Researcher: An arginine on a helix of the target, small ribosomal subunit protein bS16, is ringed by side chains from our starting nanobody.

The target sequence is: MIKLRLKRFGKKQEASFRLVAMEASVRREGRPLEVLGFYNPRNKETRLETEAIRRRLEQGAQPTETVRHLLQRGGLLPKPERPLKTPQPSQA

The starting binder is: QVQLQESGGGLVQPGGSLRLSCSASGSDSNIILMGWYRQALGKQRELVANILGPDLTNYIDSVKGRFTISRDNAKNMVYLQMNSLKPEDTAVYFCNADELSYYTADGYYDYWGQGTQVTVSS

In silico complex, binder last:
Amino acid sequence: MIKLRLKRFGKKQEASFRLVAMEASVRREGRPLEVLGFYNPRNKETRLETEAIRRRLEQGAQPTETVRHLLQRGGLLPKPERPLKTPQPSQA
Amino acid sequence: QVQLQESGGGLVQPGGSLRLSCSASGSDSNIILMGWYRQALGKQRELVANILGPDLTNYIDSVKGRFTISRDNAKNMVYLQMNSLKPEDTAVYFCNADELSYYTADGYYDYWGQGTQVTVSS
Repeated sequence: MIKLRLKRFGKKQEASFRLVAMEASVRREGRPLEVLGFYNPRNKETRLETEAIRRRLEQGAQPTETVRHLLQRGGLLPKPERPLKTPQPSQA
Repeated sequence: QVQLQESGGGLVQPGGSLRLSCSASGSDSNIILMGWYRQALGKQRELVANILGPDLTNYIDSVKGRFTISRDNAKNMVYLQMNSLKPEDTAVYFCNADELSYYTADGYYDYWGQGTQVTVSS
């Protein structure tokens, strides 16, 4: 199972964040399969590999709760919808 | 702690334009997601547009092609250019931001501004 997660790098006041794809069995300190983006708040450099993120999601990668929230608000994942009054048995 | 300050609201005729601005202030903020929501009288607050990271935008259908969200990451500013305004765009517009938590690898803080009134009337 592939997870999409944020990893923090650097010291407390110099932290940066990377969005990565990782195998679920790999330790948190382990090597990611792919770096999908990063954010450095000190120099304001930001990258987001949108198509790579979309591909991983299409392949069944599971985002953590925070990543899911961000991707839903960013439009890469649909927000949960309420069921229609008629059945929707095949909606994922 | 992040504080959000909106500006740019006002009264405008149908077909007109307004540009909303929101500044995020606070020491060393890790703001990854910014956006605009609106609340019309008697209605629930609804998304208008979000921008994730540098340029991943998300709009509701009713504003696509008329509104443009943009962001200046260096200044922690977000803008909403609103063109071809309609009376149904009348609402209080709220700035929103999500800040990544430094202390938890998978956490965030959600901030809201006080809102700015946009009124579109003939």

What surrounds that arginine?

Modeller: Target Arg73 forms salt bridges with binder Asp98 and Asp110, and hydrogen bonds with binder Tyr37, Asn50, Asn58 and Asn96. Numbering is sequential along each chain, with no antibody scheme. Every structure and outcome here is computed, so treat each as a plausible estimate rather than a measurement.

Researcher: In the binder, does threonine in place of Asn58, with phenylalanine in place of Ser101, improve or worsen binding?

Modeller: It worsens predicted binding relative to the parent, meaning the best design so far. In CDR2, Asn58 hydrogen-bonds to the backbone of target Arg73 and lies against Gly74 and Gly75, while Ser101 in CDR3 grazes target Phe17. The candidate has no reliable pose, and either replacement could be responsible.

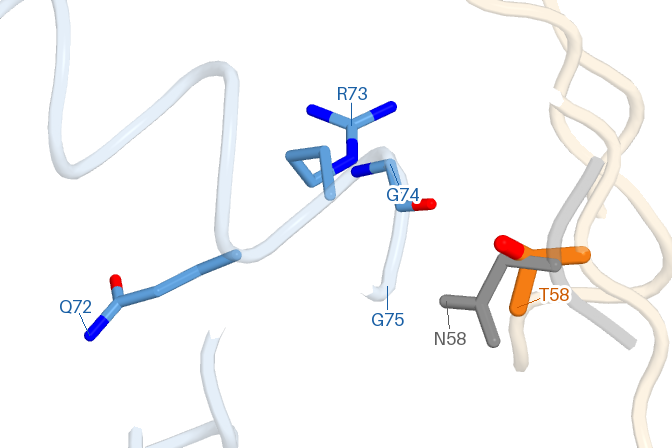
Threonine in place of Asn58 beside target Arg73, Gly74 and Gly75, with the old side chain gray, the new one orange and target residues blue. Here and below, any dashes link polar atoms that lie close in one sampled model; the text goes by what most predictions agree on, which may be fewer bonds.

Researcher: Does the candidate with aspartate in place of Pro54 and glycine in place of Leu100 retain less affinity than the parent?

Modeller: Yes, it is predicted to retain far less. Pro54 rests on target Thr46, and Leu100 on target Leu6 and Phe17. The new pose is uncertain, but the pair plausibly gives up hydrophobic contact while loosening both loops.

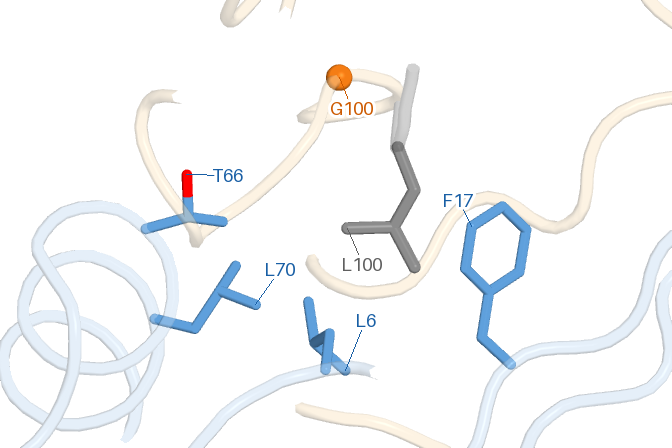
Glycine in place of Leu100, overlaid on the parent's pose near target Leu6 and Phe17.

Researcher: Is glutamine in place of Leu52, with leucine in place of Asn58, a downgrade?

Modeller: Yes, a large predicted downgrade. Leu52 sits among target Leu48, Leu70 and Gly74, where a polar amide probably fits poorly. Leucine at 58 cannot make a side-chain hydrogen bond to the target backbone. Without a dependable pose, both explanations are inferences.

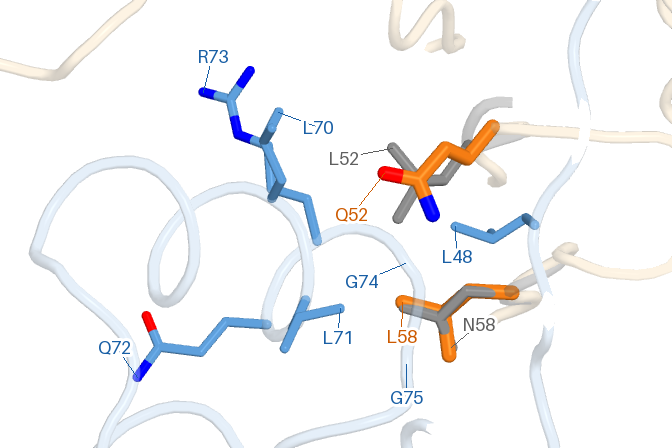
Glutamine in place of Leu52 and leucine in place of Asn58, overlaid on the parent's pose near target Leu48, Leu70 and Arg73.

Researcher: Tell me what asparagine in place of Ile31 and glycine in place of Tyr103 do to affinity.

Modeller: They lower computed affinity sharply. Ile31 in CDR1 bonds to target Tyr39 through its backbone, which asparagine could also do. Tyr103 leans on and hydrogen-bonds to target Lys12, so losing its ring may matter, though the candidate cannot be placed reliably.

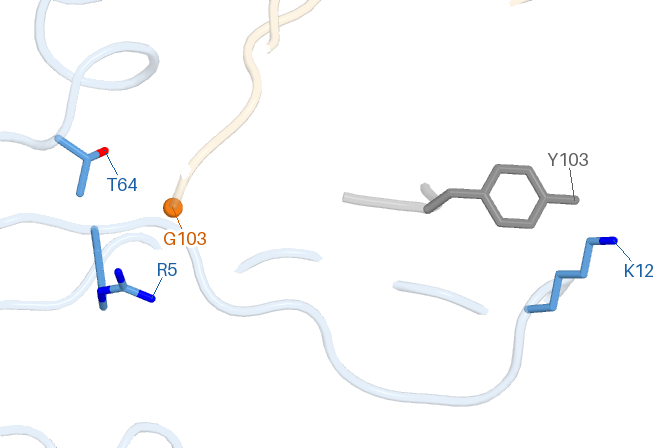
Glycine in place of Tyr103, overlaid on the parent's pose near target Arg5, Lys12 and Thr64.

Researcher: Do aspartate in place of Asn50 and glutamate in place of Tyr102 improve or worsen binding?

Modeller: They greatly worsen modelled binding. Asn50 bonds to the backbone of target Arg73, and Tyr102 lies along target Lys11, Lys12 and Ala15. No clear pose emerges. Acids might seem suited to these basic neighbours, but burying a charge may cost more than the attraction repays.

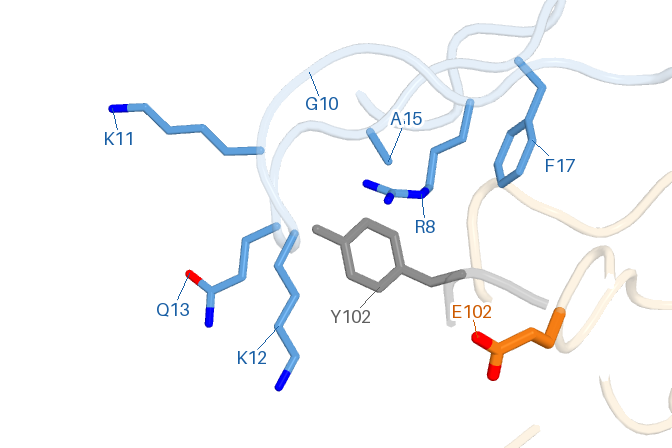
Glutamate in place of Tyr102, overlaid on the parent's pose near target Arg8, Lys11 and Lys12.

Researcher: With phenylalanine in place of Tyr102 and arginine in place of Gly107, is less affinity retained?

Modeller: Yes, less is predicted. Phenylalanine keeps the ring but drops the hydroxyl. Gly107 makes a backbone hydrogen bond to target Thr66, a close approach that arginine might obstruct, although the new arrangement is unresolved.

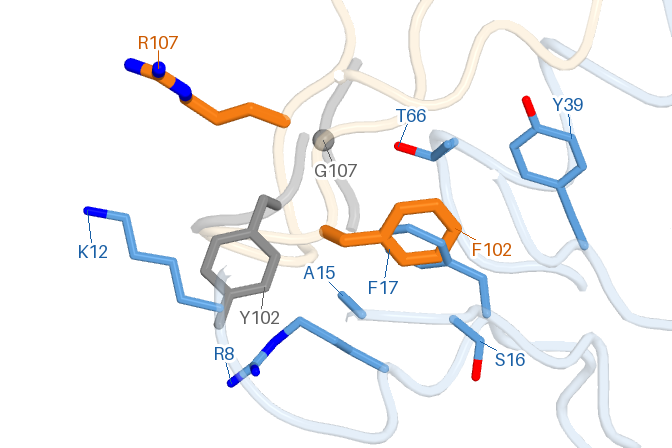
Phenylalanine in place of Tyr102 and arginine in place of Gly107, overlaid on the parent's pose near target Lys12, Phe17 and Thr66.

Researcher: Should serine in place of Gly53, with valine in place of Leu56, be considered a downgrade?

Modeller: No, a predicted upgrade, and this candidate becomes the parent. Ser53 settles against target Thr46, which glycine only brushes, while binder Pro54 loses that contact. Val56 keeps leucine's contacts with target Leu48, Gly74 and Leu76. CDR2 may fit more snugly, but neither replacement can be credited alone.

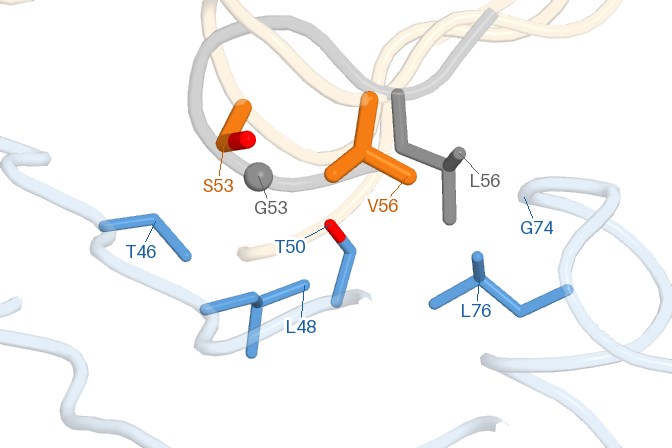
Valine in place of Leu56 and serine in place of Gly53, near target Thr46, Leu48, Gly74 and Leu76.

Researcher: What do tyrosine in place of Ile32 and histidine in place of Tyr102 do to affinity?

Modeller: They lower expected affinity steeply. Ile32 nestles against target Tyr39 and Leu70, where a ring may be too bulky. Histidine offers a smaller, more polar surface to the target loop around Lys11. There is no trustworthy pose to check either idea against.

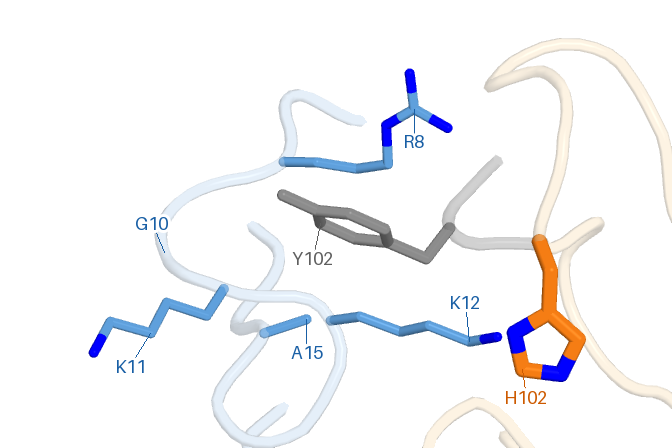
Histidine in place of Tyr102, overlaid on the parent's pose near target Arg8, Gly10, Lys11 and Lys12.

Researcher: Is binding better or worse with aspartate in place of Ser29 and isoleucine in place of Ser101?

Modeller: Far worse, as predicted affinity goes. The backbone hydrogen bond from position 29 to target Lys44 disappears, and aspartate gains no salt bridge. Ile101 finds no lasting partner, and binder Tyr102 stops resting on target Lys12, suggesting that the loops shift.

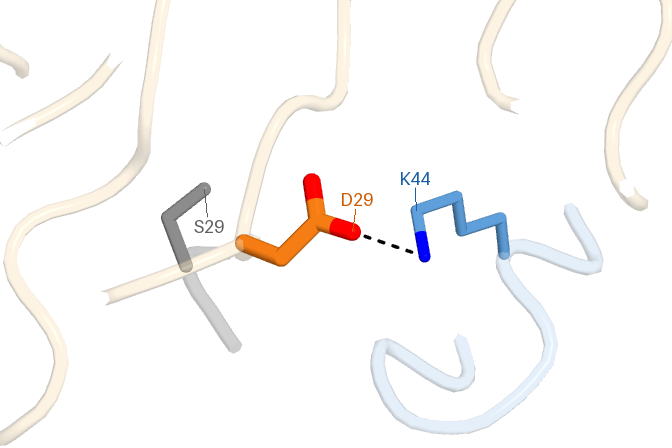
Aspartate in place of Ser29 near target Lys44.

Researcher: Does glycine in place of Thr57, with phenylalanine in place of Tyr103, leave less affinity?

Modeller: Yes, much less is expected. Before and after, position 57 only skims target Gly74 and position 103 only skims target Arg8. The contacts do not explain this loss.

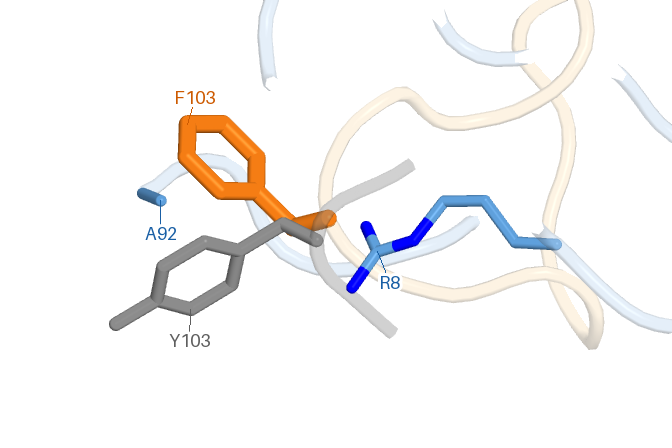
Phenylalanine in place of Tyr103 near target Arg8 and Ala92.

Researcher: Is the candidate with methionine in place of Asp28 and isoleucine in place of Tyr103 a downgrade?

Modeller: Yes, a severe computed downgrade. In the parent these residues merely brush target Gln13 and Arg8, respectively. The candidate's placement is uncertain, and the cause remains unclear.

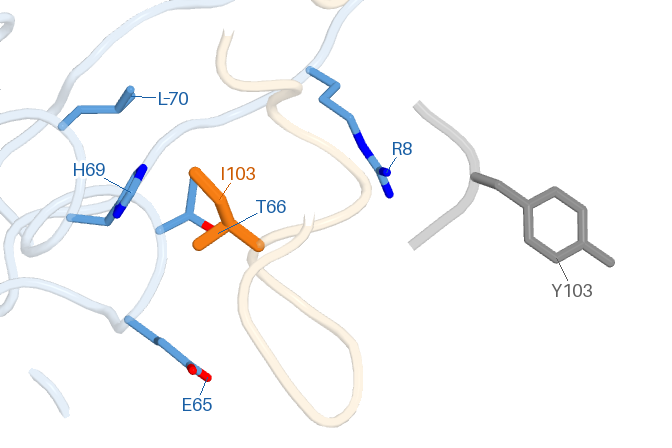
Isoleucine in place of Tyr103, overlaid on the parent's pose with target Arg8, Thr66 and His69.

Researcher: Tell me how isoleucine in place of Ser29 and glutamate in place of Asp98 affect affinity.

Modeller: They lower predicted affinity greatly. Glu98 keeps the salt bridge to target Arg73 and the hydrogen bond to target His69, but no longer lies against that histidine. Ile29 loses the bond to target Lys44, and binder Leu33, Asn50 and Val56 each lose a contact with the helix. The longer acid may push it away.

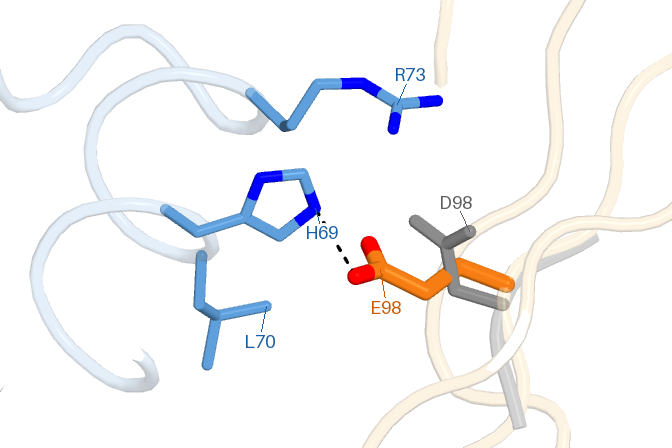
Glutamate in place of Asp98 near target His69, Leu70 and Arg73.

Researcher: Do tyrosine in place of Ile32 and isoleucine in place of Ser101 improve or worsen binding?

Modeller: They worsen modelled binding considerably, leaving no convincing pose. Crowding at target Tyr39 and Leu70 would fit both candidates carrying Tyr32. However, Ile101 also appears in another large loss, so the blame stays unassigned.

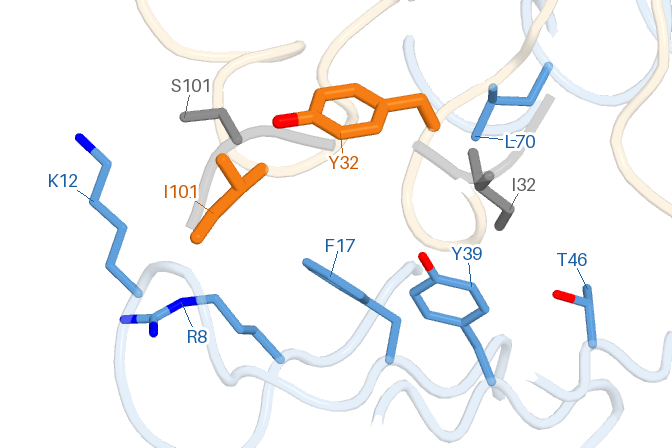
Isoleucine in place of Ser101 and tyrosine in place of Ile32, with target Arg8, Phe17, Tyr39 and Leu70.

Researcher: Does tyrosine in place of Ser101, with alanine in place of Tyr102, retain less affinity?

Modeller: No, it is predicted to retain about the same, and the parent stays. Ala102 gives up hydrogen bonds to target Arg8 and Gly10 and contacts with Lys11, Lys12 and Ala15, while Tyr101 only grazes target Phe17. The contacts show no compensation, but Tyr102 appears dispensable in this pairing.

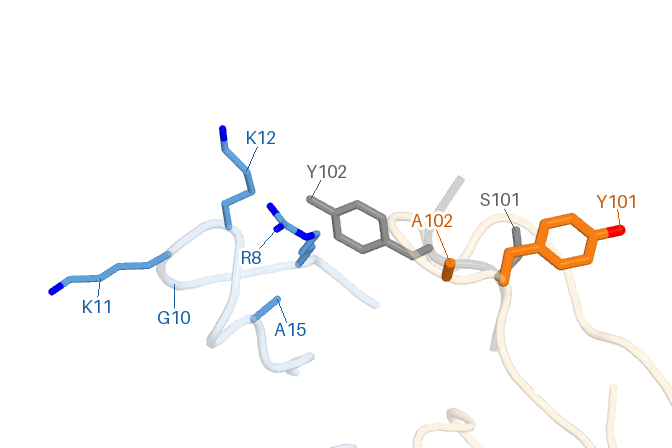
Alanine in place of Tyr102 and tyrosine in place of Ser101, with target Arg8, Lys11, Lys12 and Ala15.

Researcher: Would glycine in place of Asn58 and asparagine in place of Asp106 count as a downgrade?

Modeller: Yes, a large one in the prediction. Asp106 hydrogen-bonds to target Thr64 and Thr66 and to the backbone of Glu65 and Thr66. A helix begins there, and such ends generally welcome negative charge. Neutral asparagine may serve less well, but Asn58's side chain is also gone, and the pose is unresolved.

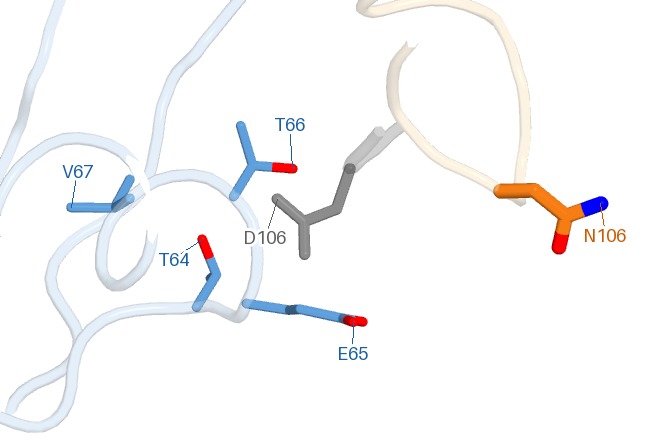
Asparagine in place of Asp106, overlaid on the parent's pose near target Thr64, Glu65 and Thr66.

Researcher: What do valine in place of Asn30 and isoleucine in place of Leu52 do to affinity?

Modeller: They raise predicted affinity greatly, and both pass into the new parent. Val30 keeps target Phe17 and trades Pro41 for Tyr39. Ile52 keeps target Leu48 and trades Leu70 for Thr46. Binder Ser53 and Val56 ease off target Thr46 and Leu76, respectively. Compact, branched hydrophobic groups probably suit these patches, though the credit belongs to the pair.

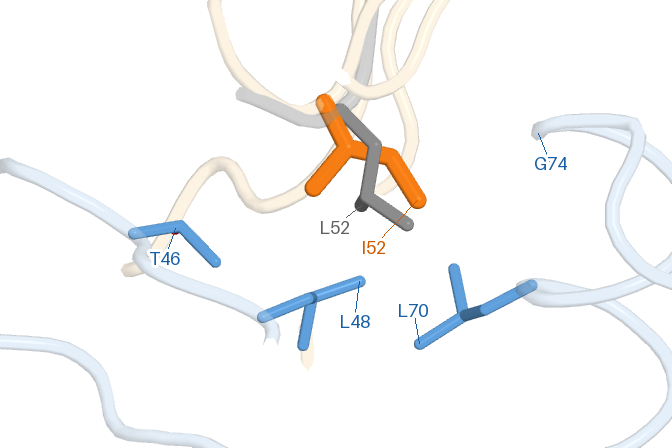
Isoleucine in place of Leu52 near target Thr46, Leu48 and Leu70.

Researcher: Do asparagine in place of Asp55 and glutamine in place of Asp106 improve or worsen binding?

Modeller: They worsen computed binding sharply. Position 55 has no stable contact either way. Gln106 reduces aspartate's network to a backbone bond with target Thr66, perhaps because it is longer and uncharged. Contacts elsewhere rearrange, with binder Ile52 gaining target Leu70 and binder Asn50 no longer resting on target Arg73.

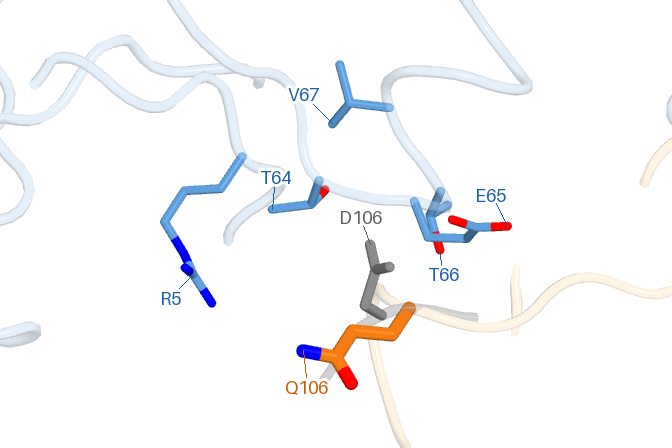
Glutamine in place of Asp106 near target Thr64, Glu65 and Thr66.

Researcher: With glycine in place of Ser53 and asparagine in place of Asp55, is less affinity retained?

Modeller: Yes, far less is predicted. Position 53 only brushes target Thr46 either way, but binder Ile52 loses its contact with that threonine. Glycine may loosen CDR2, although Asn55, present in the previous loss too, could contribute.

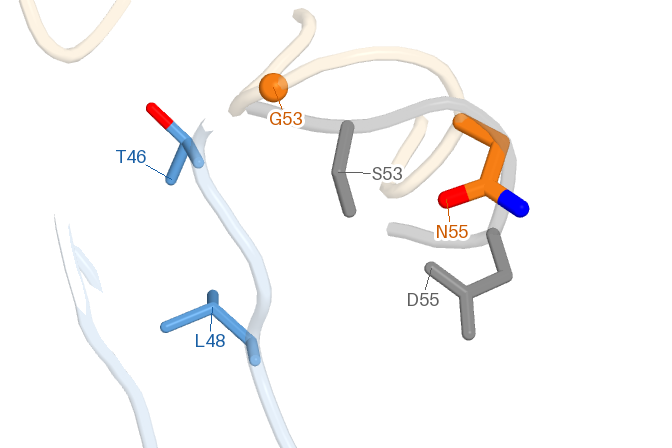
Glycine in place of Ser53 and asparagine in place of Asp55, with target Thr46 and Leu48.

Researcher: Is serine in place of Pro54, with glutamine in place of Asp106, a downgrade?

Modeller: Yes, a major modelled downgrade. Position 54 has no persistent partner before or after, and Gln106 now has none either. Binder Thr104 loses its backbone bond to target Arg8, and binder Asn50 again eases off target Arg73. Every candidate lacking Asp106 fares poorly, which suggests it matters, though it is never replaced alone.

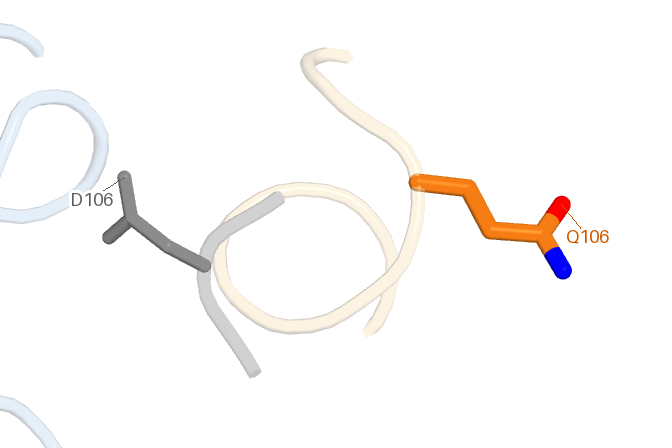
Glutamine in place of Asp106, with the parent overlaid on the new pose and no target residue near enough to draw.

Researcher: Which design is best overall?

Modeller: The one with valine in place of Asn30, isoleucine in place of Leu52, serine in place of Gly53 and valine in place of Leu56. It is predicted to bind far better than the start, with a confidently modelled interface.

Its sequence is: QVQLQESGGGLVQPGGSLRLSCSASGSDSVIILMGWYRQALGKQRELVANIISPDVTNYIDSVKGRFTISRDNAKNMVYLQMNSLKPEDTAVYFCNADELSYYTADGYYDYWGQGTQVTVSS

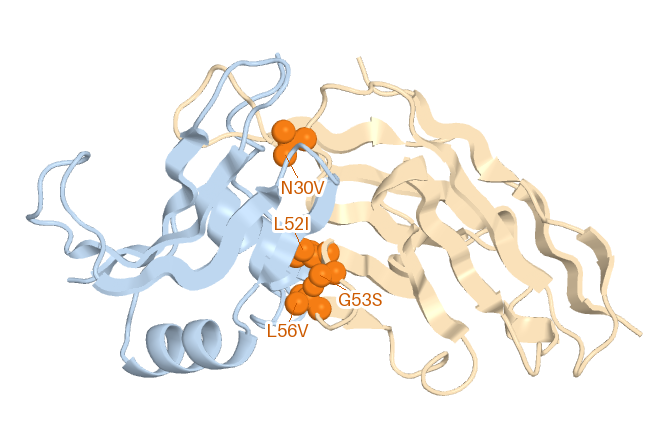
The final complex, with the target pale blue, the binder pale orange and side chains that differ from the start as orange spheres.

Researcher: What does this target want from a binder?

Modeller: The predictions favor compact hydrophobic side chains at binder positions 30, 32, 52 and 56, plus Leu100, covering target Leu6, Phe17, Tyr39, Thr46, Leu48 and Leu70. They also favor short acids and amides along the helix: binder Asp106 at its start, and Asp98, Asp110, Asn50, Asn58 and Asn96 around target Arg73. Binder Ser53 and Tyr103 look worth keeping, while Tyr102 can give way in at least one pairing.

They disfavor a bulky ring at binder position 32, a polar group at 52, a longer acid at 98, a neutral amide at 106, and new glycines in CDR2 or CDR3. Because the replacements come in pairs, each of these preferences remains an inference.